The target is an RNA methyltransferase from Gemmata.

Target sequence: MPGPRKTSAKATTDPQLVERVRVVLNGTRSVVEKKLFGGIAWLLNGNVCVGVWQRWLIARLGGDDVAALRDPNVRPFDITGKPMRGWVKVEPAGCATDDELRDWVQQCVAFVRTLPVK

Starting nanobody (VHH), numbered sequentially along the chain: QVQLQESGGGLVQAGGSLRLSCAASGTNFRIFAMGWYRQAPGKERELVASIIILIGINYADSVKGRFTISRDNAKNTVYLQMNSLKPEDTAVYYCAVLVTDPDDDNTIKTYWGQGTQVTVSS

The predicted pose of the binder on its target:
């Protein structure tokens, strides 16, 4: 079962989710938005912090990834065939409300602030 | 289309080192991720190490501290430096490259190398 996940053609990044993340990050200093391989990433102090790819919020949580994966709306970020430790994908249902999305993004910001500035 | 050429495998004594290389060539592709996978006889293929561009590096637990993945952006080449080799590392090693289509940045395709044998004798 290990190996790169098969991906289908025609999965497009959700523009409404992108805009919602922009709103949450408005006012966060040192954030740079970058197009990244069919999605959008937000870098905080040069470190990728959170992203939107296809339908998913891509959340960098560091050591809190294991706890987050207990949520049925959270999936491993495993595009290369093994879960990337410290990262999760959040299904649309897991960030449907603005409060839910803000909570995810704030967790990502809190973790990334512990990393060296790049 | 993308073609991958692997090299660097072979026979080595336990405790020794090898360096694998994988060069990607072709037209109209943009690399998203590169990695090394291995398959030992009677076992399923497993991830050894990967780089997702701008995101990070992942290693199998069994190789952490012994293997190092790196890339040369200018040459579209990924390397696997394998130190402190053990008989358990014996496998066919495959390079994999995940690319996006420049005409459709939302489509990711995976290309595999032909495989290179690594044999670690005790």
């Amino acid at each position: 079962m290990p190996g790169p996940r098969k991906t289908s053609a025609k999965a497009t990044t959700d523009p409404q989710l992108v805009e919602r993340v922009r709103v949450v990050l408005n006012g966060t200093r040192s954030v740079v938005e970058k197009k990244l391989f069919g999605g959008i990433a937000w870098l905080l102090n040069g470190n990728v912090c959170v992203g939107v790819w296809q339908r998913w919020l891509i959340a960098r949580l560091g050591g809190d990834d294991v706890a987050a994966l207990r949520d049925p709306n959270v999936r491993p970020f495993d595009i290369t065939g093994k879960p990337m430790r410290g990262w999760v994908k959040v299904e649309p249902a897991g960030c449907a409300t603005d409060d839910e999305l803000r909570d995810w993004v704030q967790q990502c910001v809190a973790f990334v602030r512990t990393l060296p500035v790049k | 289309q993308v073609q991958l050429q692997e090299s660097g495998g072979g026979l080595v004594q336990a405790g020794g080192s090898l360096r694998l290389s994988c060069a990607a060539s072709g037209t109209n592709f943009r690399i998203f991720a590169m990695g090394w996978y291995r398959q030992a006889p009677g076992k399923e293929r497993e991830l050894v190490a990967s780089i997702i561009i701008l995101i990070g590096i992942n290693y199998a637990d069994s190789v952490k501290g012994r293997f190092t993945i790196s890339r040369d952006n200018a040459k579209n080449t990924v390397y696997l430096q394998m130190n402190s080799l053990k008989p358990e590392d014996t496998a066919v090693y495959y390079c994999a490259v995940l690319v996006t289509d420049p005409d459709d940045d939302n489509t990711i395709k995976t290309y595999w190398g032909q495989g290179t044998q690594v044999t670690v004798s005790s």

Every structure here is computed, and every outcome reflects a predicted interface score rather than a measured affinity.

## I108Y

The I108Y mutant scores about level with the starting design, which remains the current lead. In the binder's CDR3, Ile108 rests against target Trp53. Tyrosine keeps that contact and also meets target Ala9, with a hydrogen bond between their backbones, while binder Lys109 picks up target Ser8. The position seems to have room for a ring, but the added contacts bring no predicted advantage.

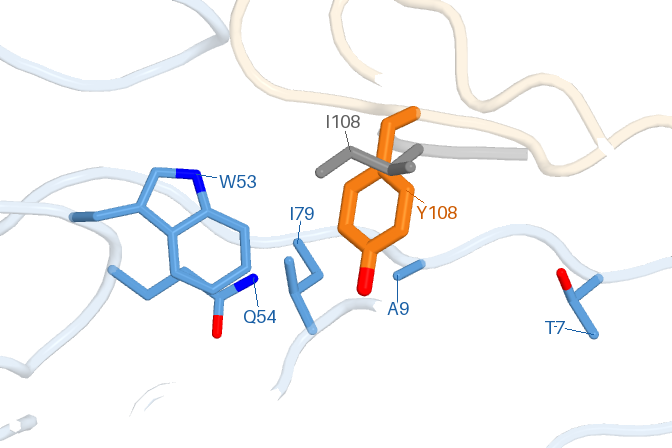
I108Y, with the old side chain in gray, the new one in orange, and target residues including Ala9, Trp53 and Gln54 in blue. Throughout, dashed lines are the polar contacts of just the one model drawn; the text goes by what most predictions agree on, which may be fewer bonds.

## S50N

S50N, in CDR2, is a predicted loss. The binder's Ser50 sits against target Thr80 and forms a hydrogen bond with it. With asparagine there, the nanobody cannot be placed reliably on the target. An amide can also make hydrogen bonds, so the likely problem is its greater size and different geometry.

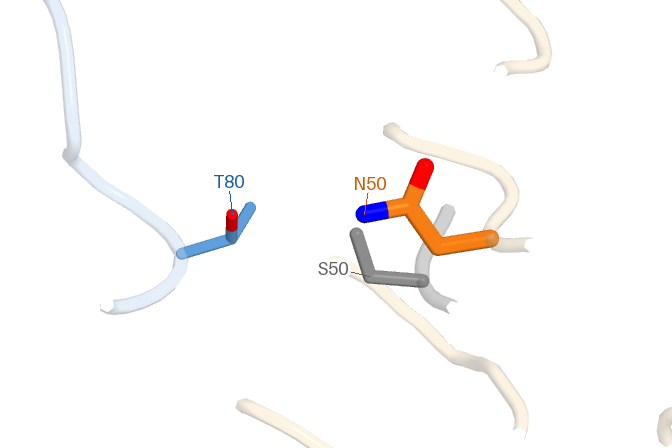
S50N beside target Thr80.

## S50H

Histidine at the same position, S50H, is also inferior by the score. The modelled complex is too uncertain to show whether anything replaces serine's hydrogen bond to target Thr80. Taken with asparagine, this suggests that a polar side chain is not enough and that the spot suits a small hydroxyl.

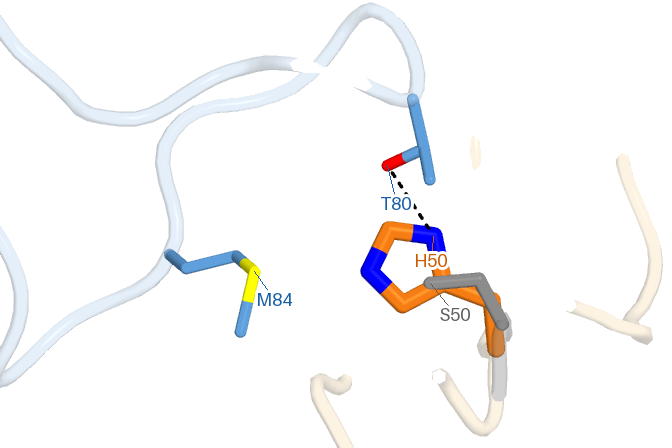
S50H with target Thr80 and Met84.

## I53L

The CDR2 substitution I53L gives a predicted loss. Binder Ile53 lies against target Phe37, whereas the leucine mutant has no dependable binding arrangement. The two side chains are equal in size and similarly hydrophobic, so the position of the branch may matter, either for meeting the ring or for shaping the loop.

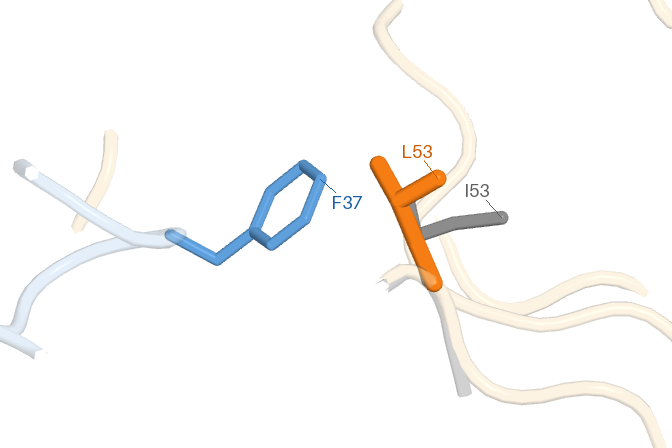
I53L next to target Phe37.

## F32L

By the score, F32L in CDR1 is inferior to the current lead. Binder Phe32 touches both Phe37 and Ile79 of the target. The leucine mutant docks differently, keeping Ile79 but exchanging Phe37 for target Met84. Losing the link between Phe37 and Ile79 may be the cost, though that is hard to separate from the movement of the whole binder.

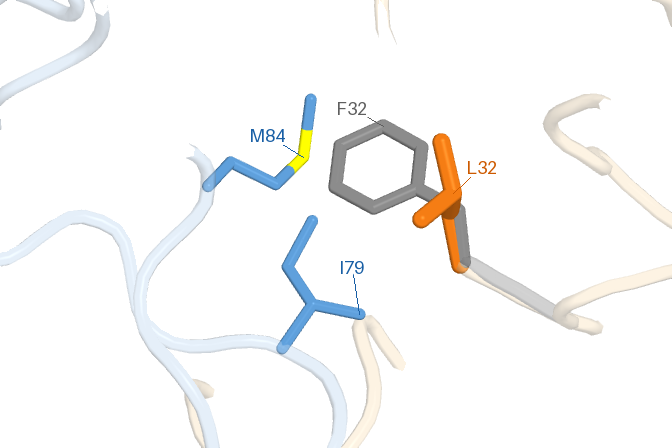
F32L with target Ile79 and Met84, the old binder laid onto the new pose.

## L98Q

L98Q produces a large predicted loss. Leu98, in the binder's CDR3, makes a hydrophobic contact with target Ile79, and the glutamine mutant yields no trustworthy complex. A polar amide is probably a poor partner for this surface, since burying it sheds water without an obvious hydrogen bond in return.

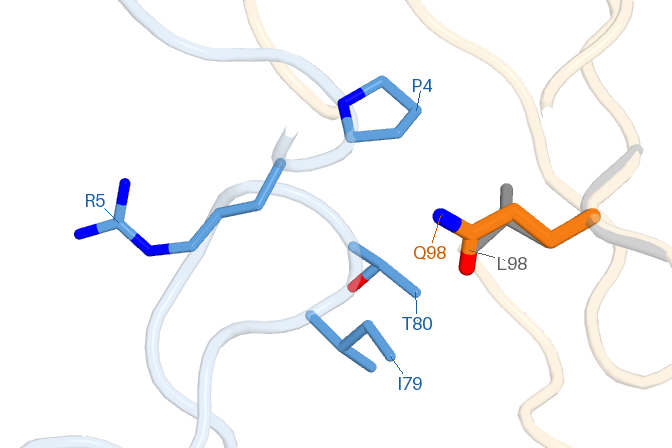
L98Q laid onto the earlier design's pose, with target Pro4, Arg5, Ile79 and Thr80.

## I55M

With I55M the score is essentially unchanged, and the substitution is not carried forward. Ile55 in CDR2 contacts target Val48 and Trp87, both on strands. Methionine keeps Trp87 and reaches target Phe77 in place of Val48. One sizeable hydrophobic side chain appears to fill this patch about as well as the other.

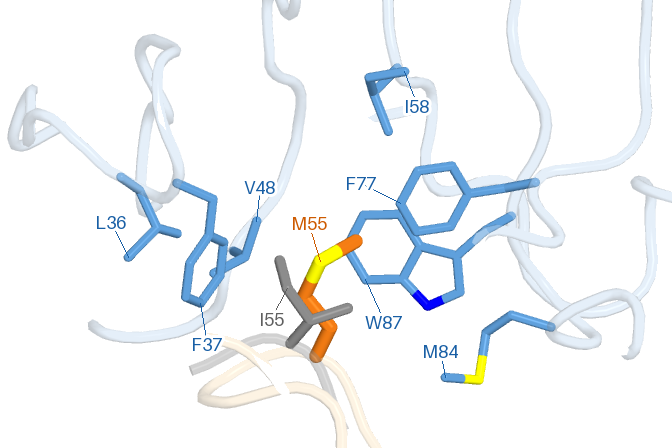
I55M among target residues including Leu36, Val48, Phe77 and Trp87.

## N58F

The N58F mutant is inferior by the score. Asn58 in CDR2 lies along target Lys82 and Met84 and hydrogen-bonds to the backbone of Pro83 between them. The mutant's placement is uncertain, but a phenyl ring cannot make that bond, and its bulk may also fit poorly against the target loop.

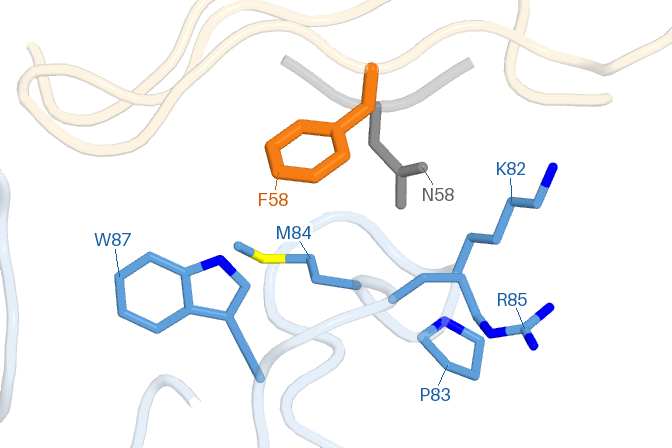
N58F with target Lys82, Pro83, Met84, Arg85 and Trp87.

## F32Y

Adding a hydroxyl to the binder's Phe32, F32Y, results in a predicted loss. The original ring contacts target Phe37 and Ile79, while the tyrosine version has no well-defined docking. A longer side chain with a polar tip plausibly sits badly among these nonpolar neighbours.

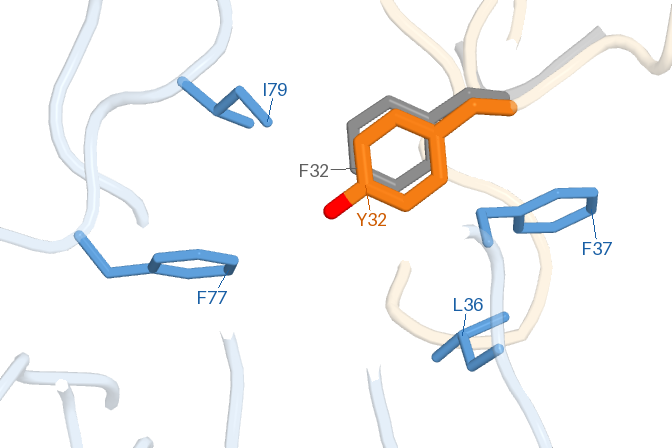
F32Y with target Leu36, Phe37, Phe77 and Ile79.

## Y59H

Y59H is far inferior to the current lead by the score. Tyr59 in CDR2 only grazes target Lys82, and the histidine mutant cannot be positioned with confidence. The contacts do not explain so large an effect. The tyrosine might instead support the nanobody's own structure.

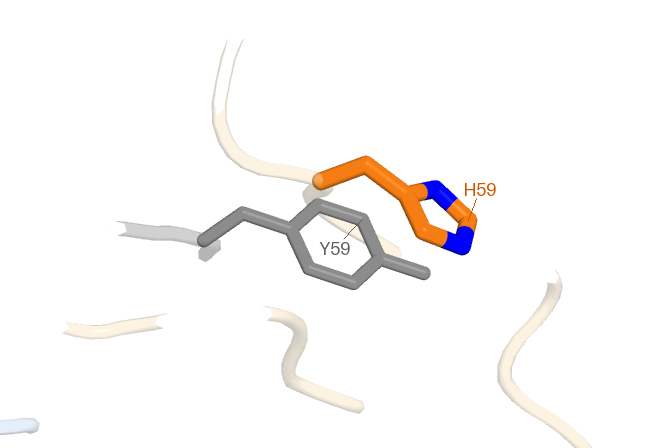
Y59H, with no target residue close enough to be drawn.

## R30F

A large predicted loss follows from R30F in CDR1. Binder Arg30 leans on target Phe37, and no reliable complex emerges with phenylalanine in its place. Pairing two aromatic rings can look attractive, but arginine also interacts well with rings while remaining comfortable in water, which may matter here.

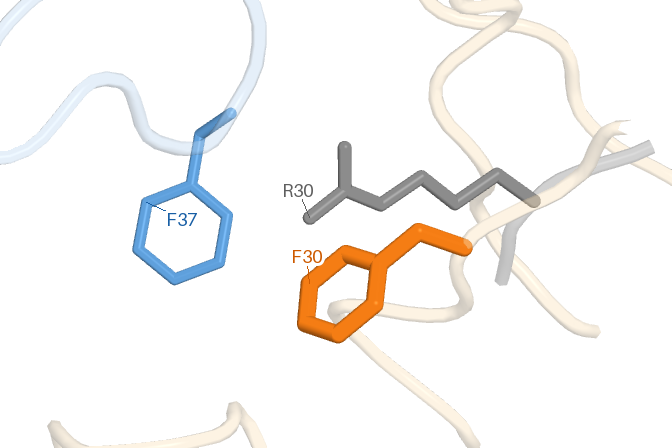
R30F beside target Phe37.

## G56N

The score puts G56N far below the current lead. Gly56 in CDR2 makes only a glancing contact with target Met84, and the mutant's binding mode is unresolved. Glycine permits tight turns and close approaches, so an added side chain may disturb the loop, although the contacts alone do not show this.

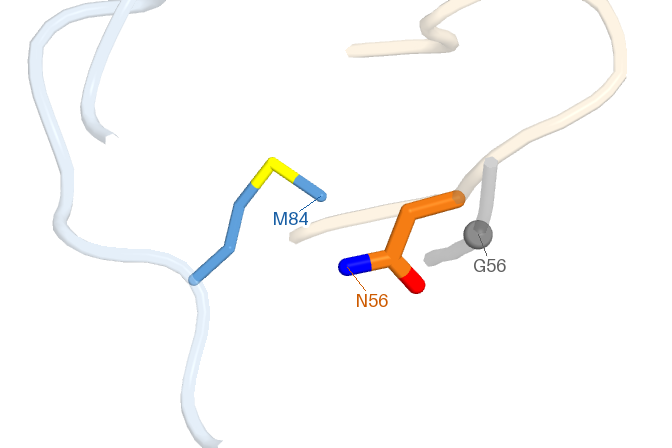
G56N near target Met84.

## L54V

Shortening a CDR2 side chain with L54V brings a large predicted loss. Binder Leu54 meets Leu36 on a target strand, but the valine model is too uncertain to read. Valine may fall short of that partner, or its branch next to the backbone may strain the loop.

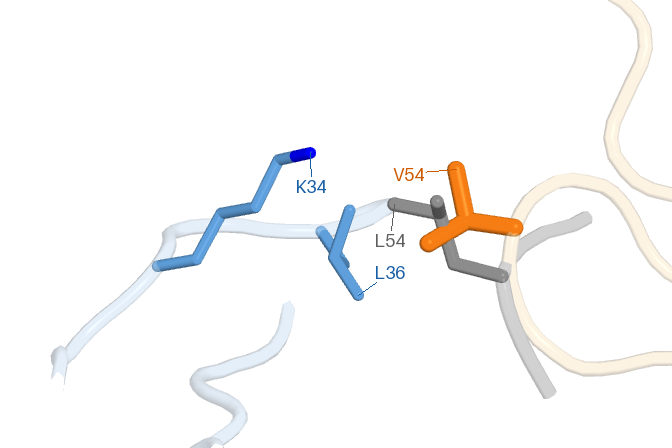
L54V with target Lys34 and Leu36.

## I55A

I55A is far inferior by the score. Binder Ile55 reaches target Val48 and Trp87, and trimming it to a methyl group leaves no credible docked arrangement. Since methionine is tolerated here, the likely requirement is enough hydrophobic bulk to cover the patch, with some freedom in shape.

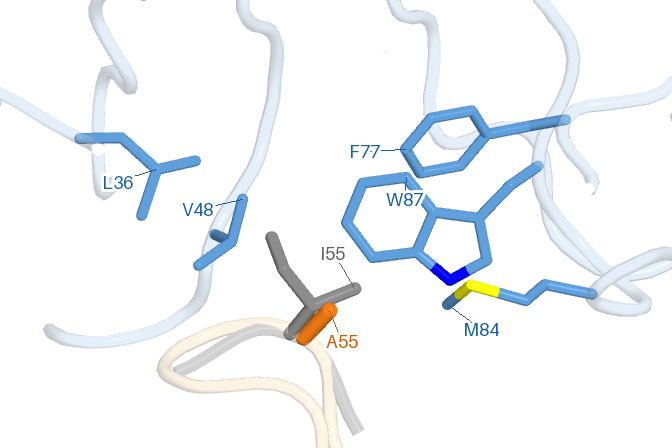
I55A with target Leu36, Val48, Phe77, Met84 and Trp87.

## L98F

L98F is a predicted gain and replaces the starting design as the current lead. Where binder Leu98 touches target Ile79, the phenylalanine lies against the adjacent Thr80. A broader nonpolar side chain may cover this target loop more fully. That reading also fits the large predicted loss with polar glutamine at the same position.

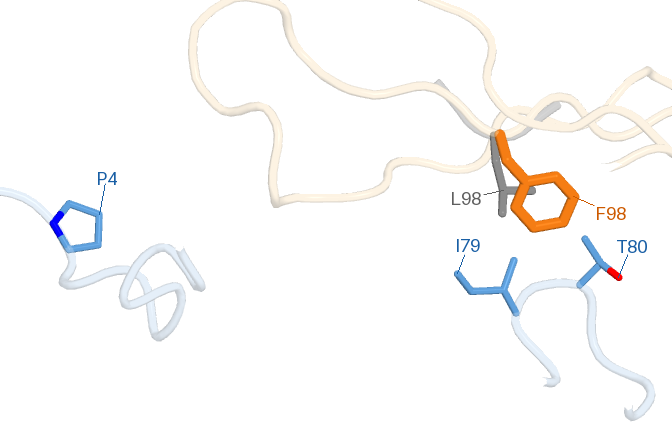
L98F with target Pro4, Ile79 and Thr80.

## D105N

Added to L98F, D105N is superior by the score, and the double mutant becomes the current lead. Asp105 in CDR3 contacts target Gly38. Asparagine retains this, adds target Lys35 and hydrogen-bonds to the backbone of target Gly39. Its amide can donate a hydrogen bond, which a carboxylate cannot, and is easier to bury, so it may suit this stretch of backbone better.

Elsewhere, binder Ile55 reaches target Phe37, the backbone of binder Tyr59 bonds to target Lys82, and binder Asn106 forms a backbone-to-backbone hydrogen bond with target Ala11. Binder Phe32 and Ile53 lose touch with target Ile79 and Phe37, respectively. The benefit may therefore come partly from beyond the substituted residue.

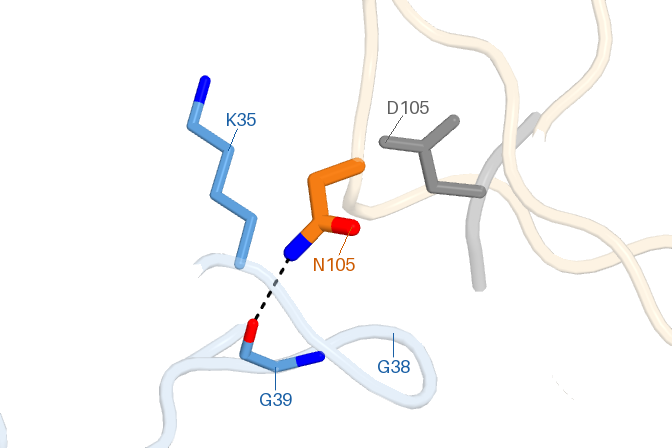
D105N with target Lys35, Gly38 and Gly39.

## F32I

F32I gives a predicted gain and joins L98F and D105N in the current lead. In the double mutant, binder Phe32 contacts only target Phe37, while isoleucine spans both Phe37 and Ile79. The binder shifts as well. Its Arg30 and Ile52 gain contact with target Phe37, Ile52 leaves target Thr80, and Ile55 trades target Phe37 and Val48 for Leu36.

An aromatic ring is evidently not required at position 32. Because leucine and tyrosine both score below phenylalanine, the useful feature may be a nonpolar shape that meets both partners. Those two were tested on the starting design, however, so the background could also contribute to the difference.

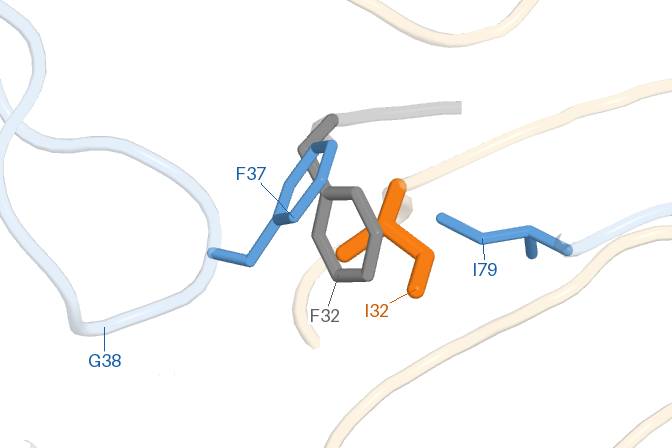
F32I with target Phe37, Gly38 and Ile79.

## S50D

On the triple mutant, S50D is a large predicted loss, so serine stays. Aspartate still hydrogen-bonds to target Thr80 but lacks serine's close packing against it. Binder Asn58 also loses its packing with target Lys82 and its hydrogen bonds to the backbone of Lys82 and Pro83. New contacts from binder Ile52 to target Thr80 and binder Ile108 to target Ile79 do not compensate.

All three replacements for Ser50 are larger and score lower, which points to limited space. Aspartate may carry the further cost of burying a charge.

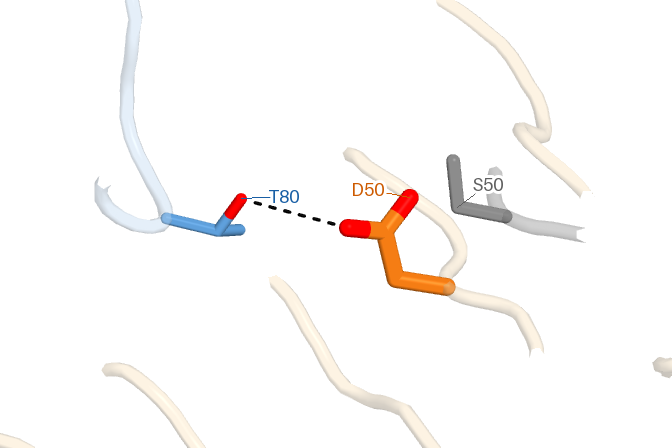
S50D beside target Thr80.

## What the predictions favor

The best design overall carries F32I, L98F and D105N. It is far superior to the start by the score, and its predicted interface is moderately confident.

Final sequence: QVQLQESGGGLVQAGGSLRLSCAASGTNFRIIAMGWYRQAPGKERELVASIIILIGINYADSVKGRFTISRDNAKNTVYLQMNSLKPEDTAVYYCAVFVTDPDDNNTIKTYWGQGTQVTVSS

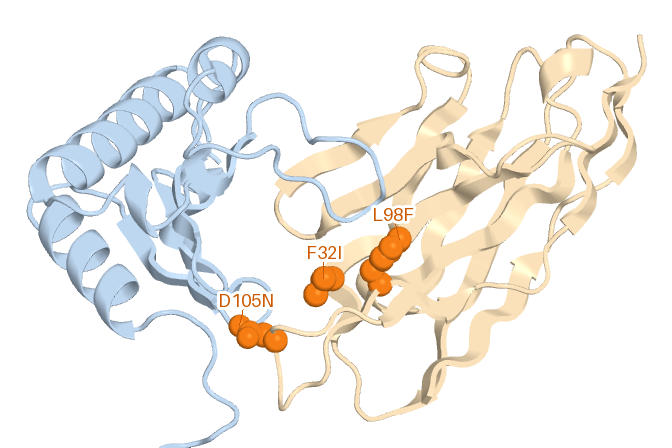
The whole final complex, with the target in pale blue, the binder in pale orange, and the F32I, L98F and D105N side chains as orange spheres.

The predictions favor well-fitted hydrophobic side chains around target Phe37 and Ile79. In the final model, binder Ile32 and Ile52 each touch both, Arg30 flanks Phe37, and Phe98 covers target Ile79 and Thr80. Binder position 55 needs nonpolar bulk, such as isoleucine or methionine, for the patch formed by target Leu36, Phe77, Met84 and Trp87. Position 108 accepts either isoleucine or tyrosine against target Trp53.

For the hydrogen bonds, compact uncharged side chains are preferred. Binder Ser50 pairs with target Thr80, and Asn58 with the backbone of target Lys82 and Pro83. In the final model, binder Asn105 bonds to target Thr13 and the Gly38 backbone, and through its own backbone to target Gln54. The framework adds a hydrogen bond from Tyr37 to the target's Thr80 backbone and a salt bridge from Asp61 to target Lys82, though neither is tested by substitution.

On the binder, the predictions argue against enlarging Ser50, putting polar groups at 32 or 98, shortening Leu54 or Ile55, and placing phenylalanine at 30 or 58. They also favor keeping Ile53, Gly56 and Tyr59, where substitutions bring predicted losses even though these residues show little side-chain contact with the target in the final model.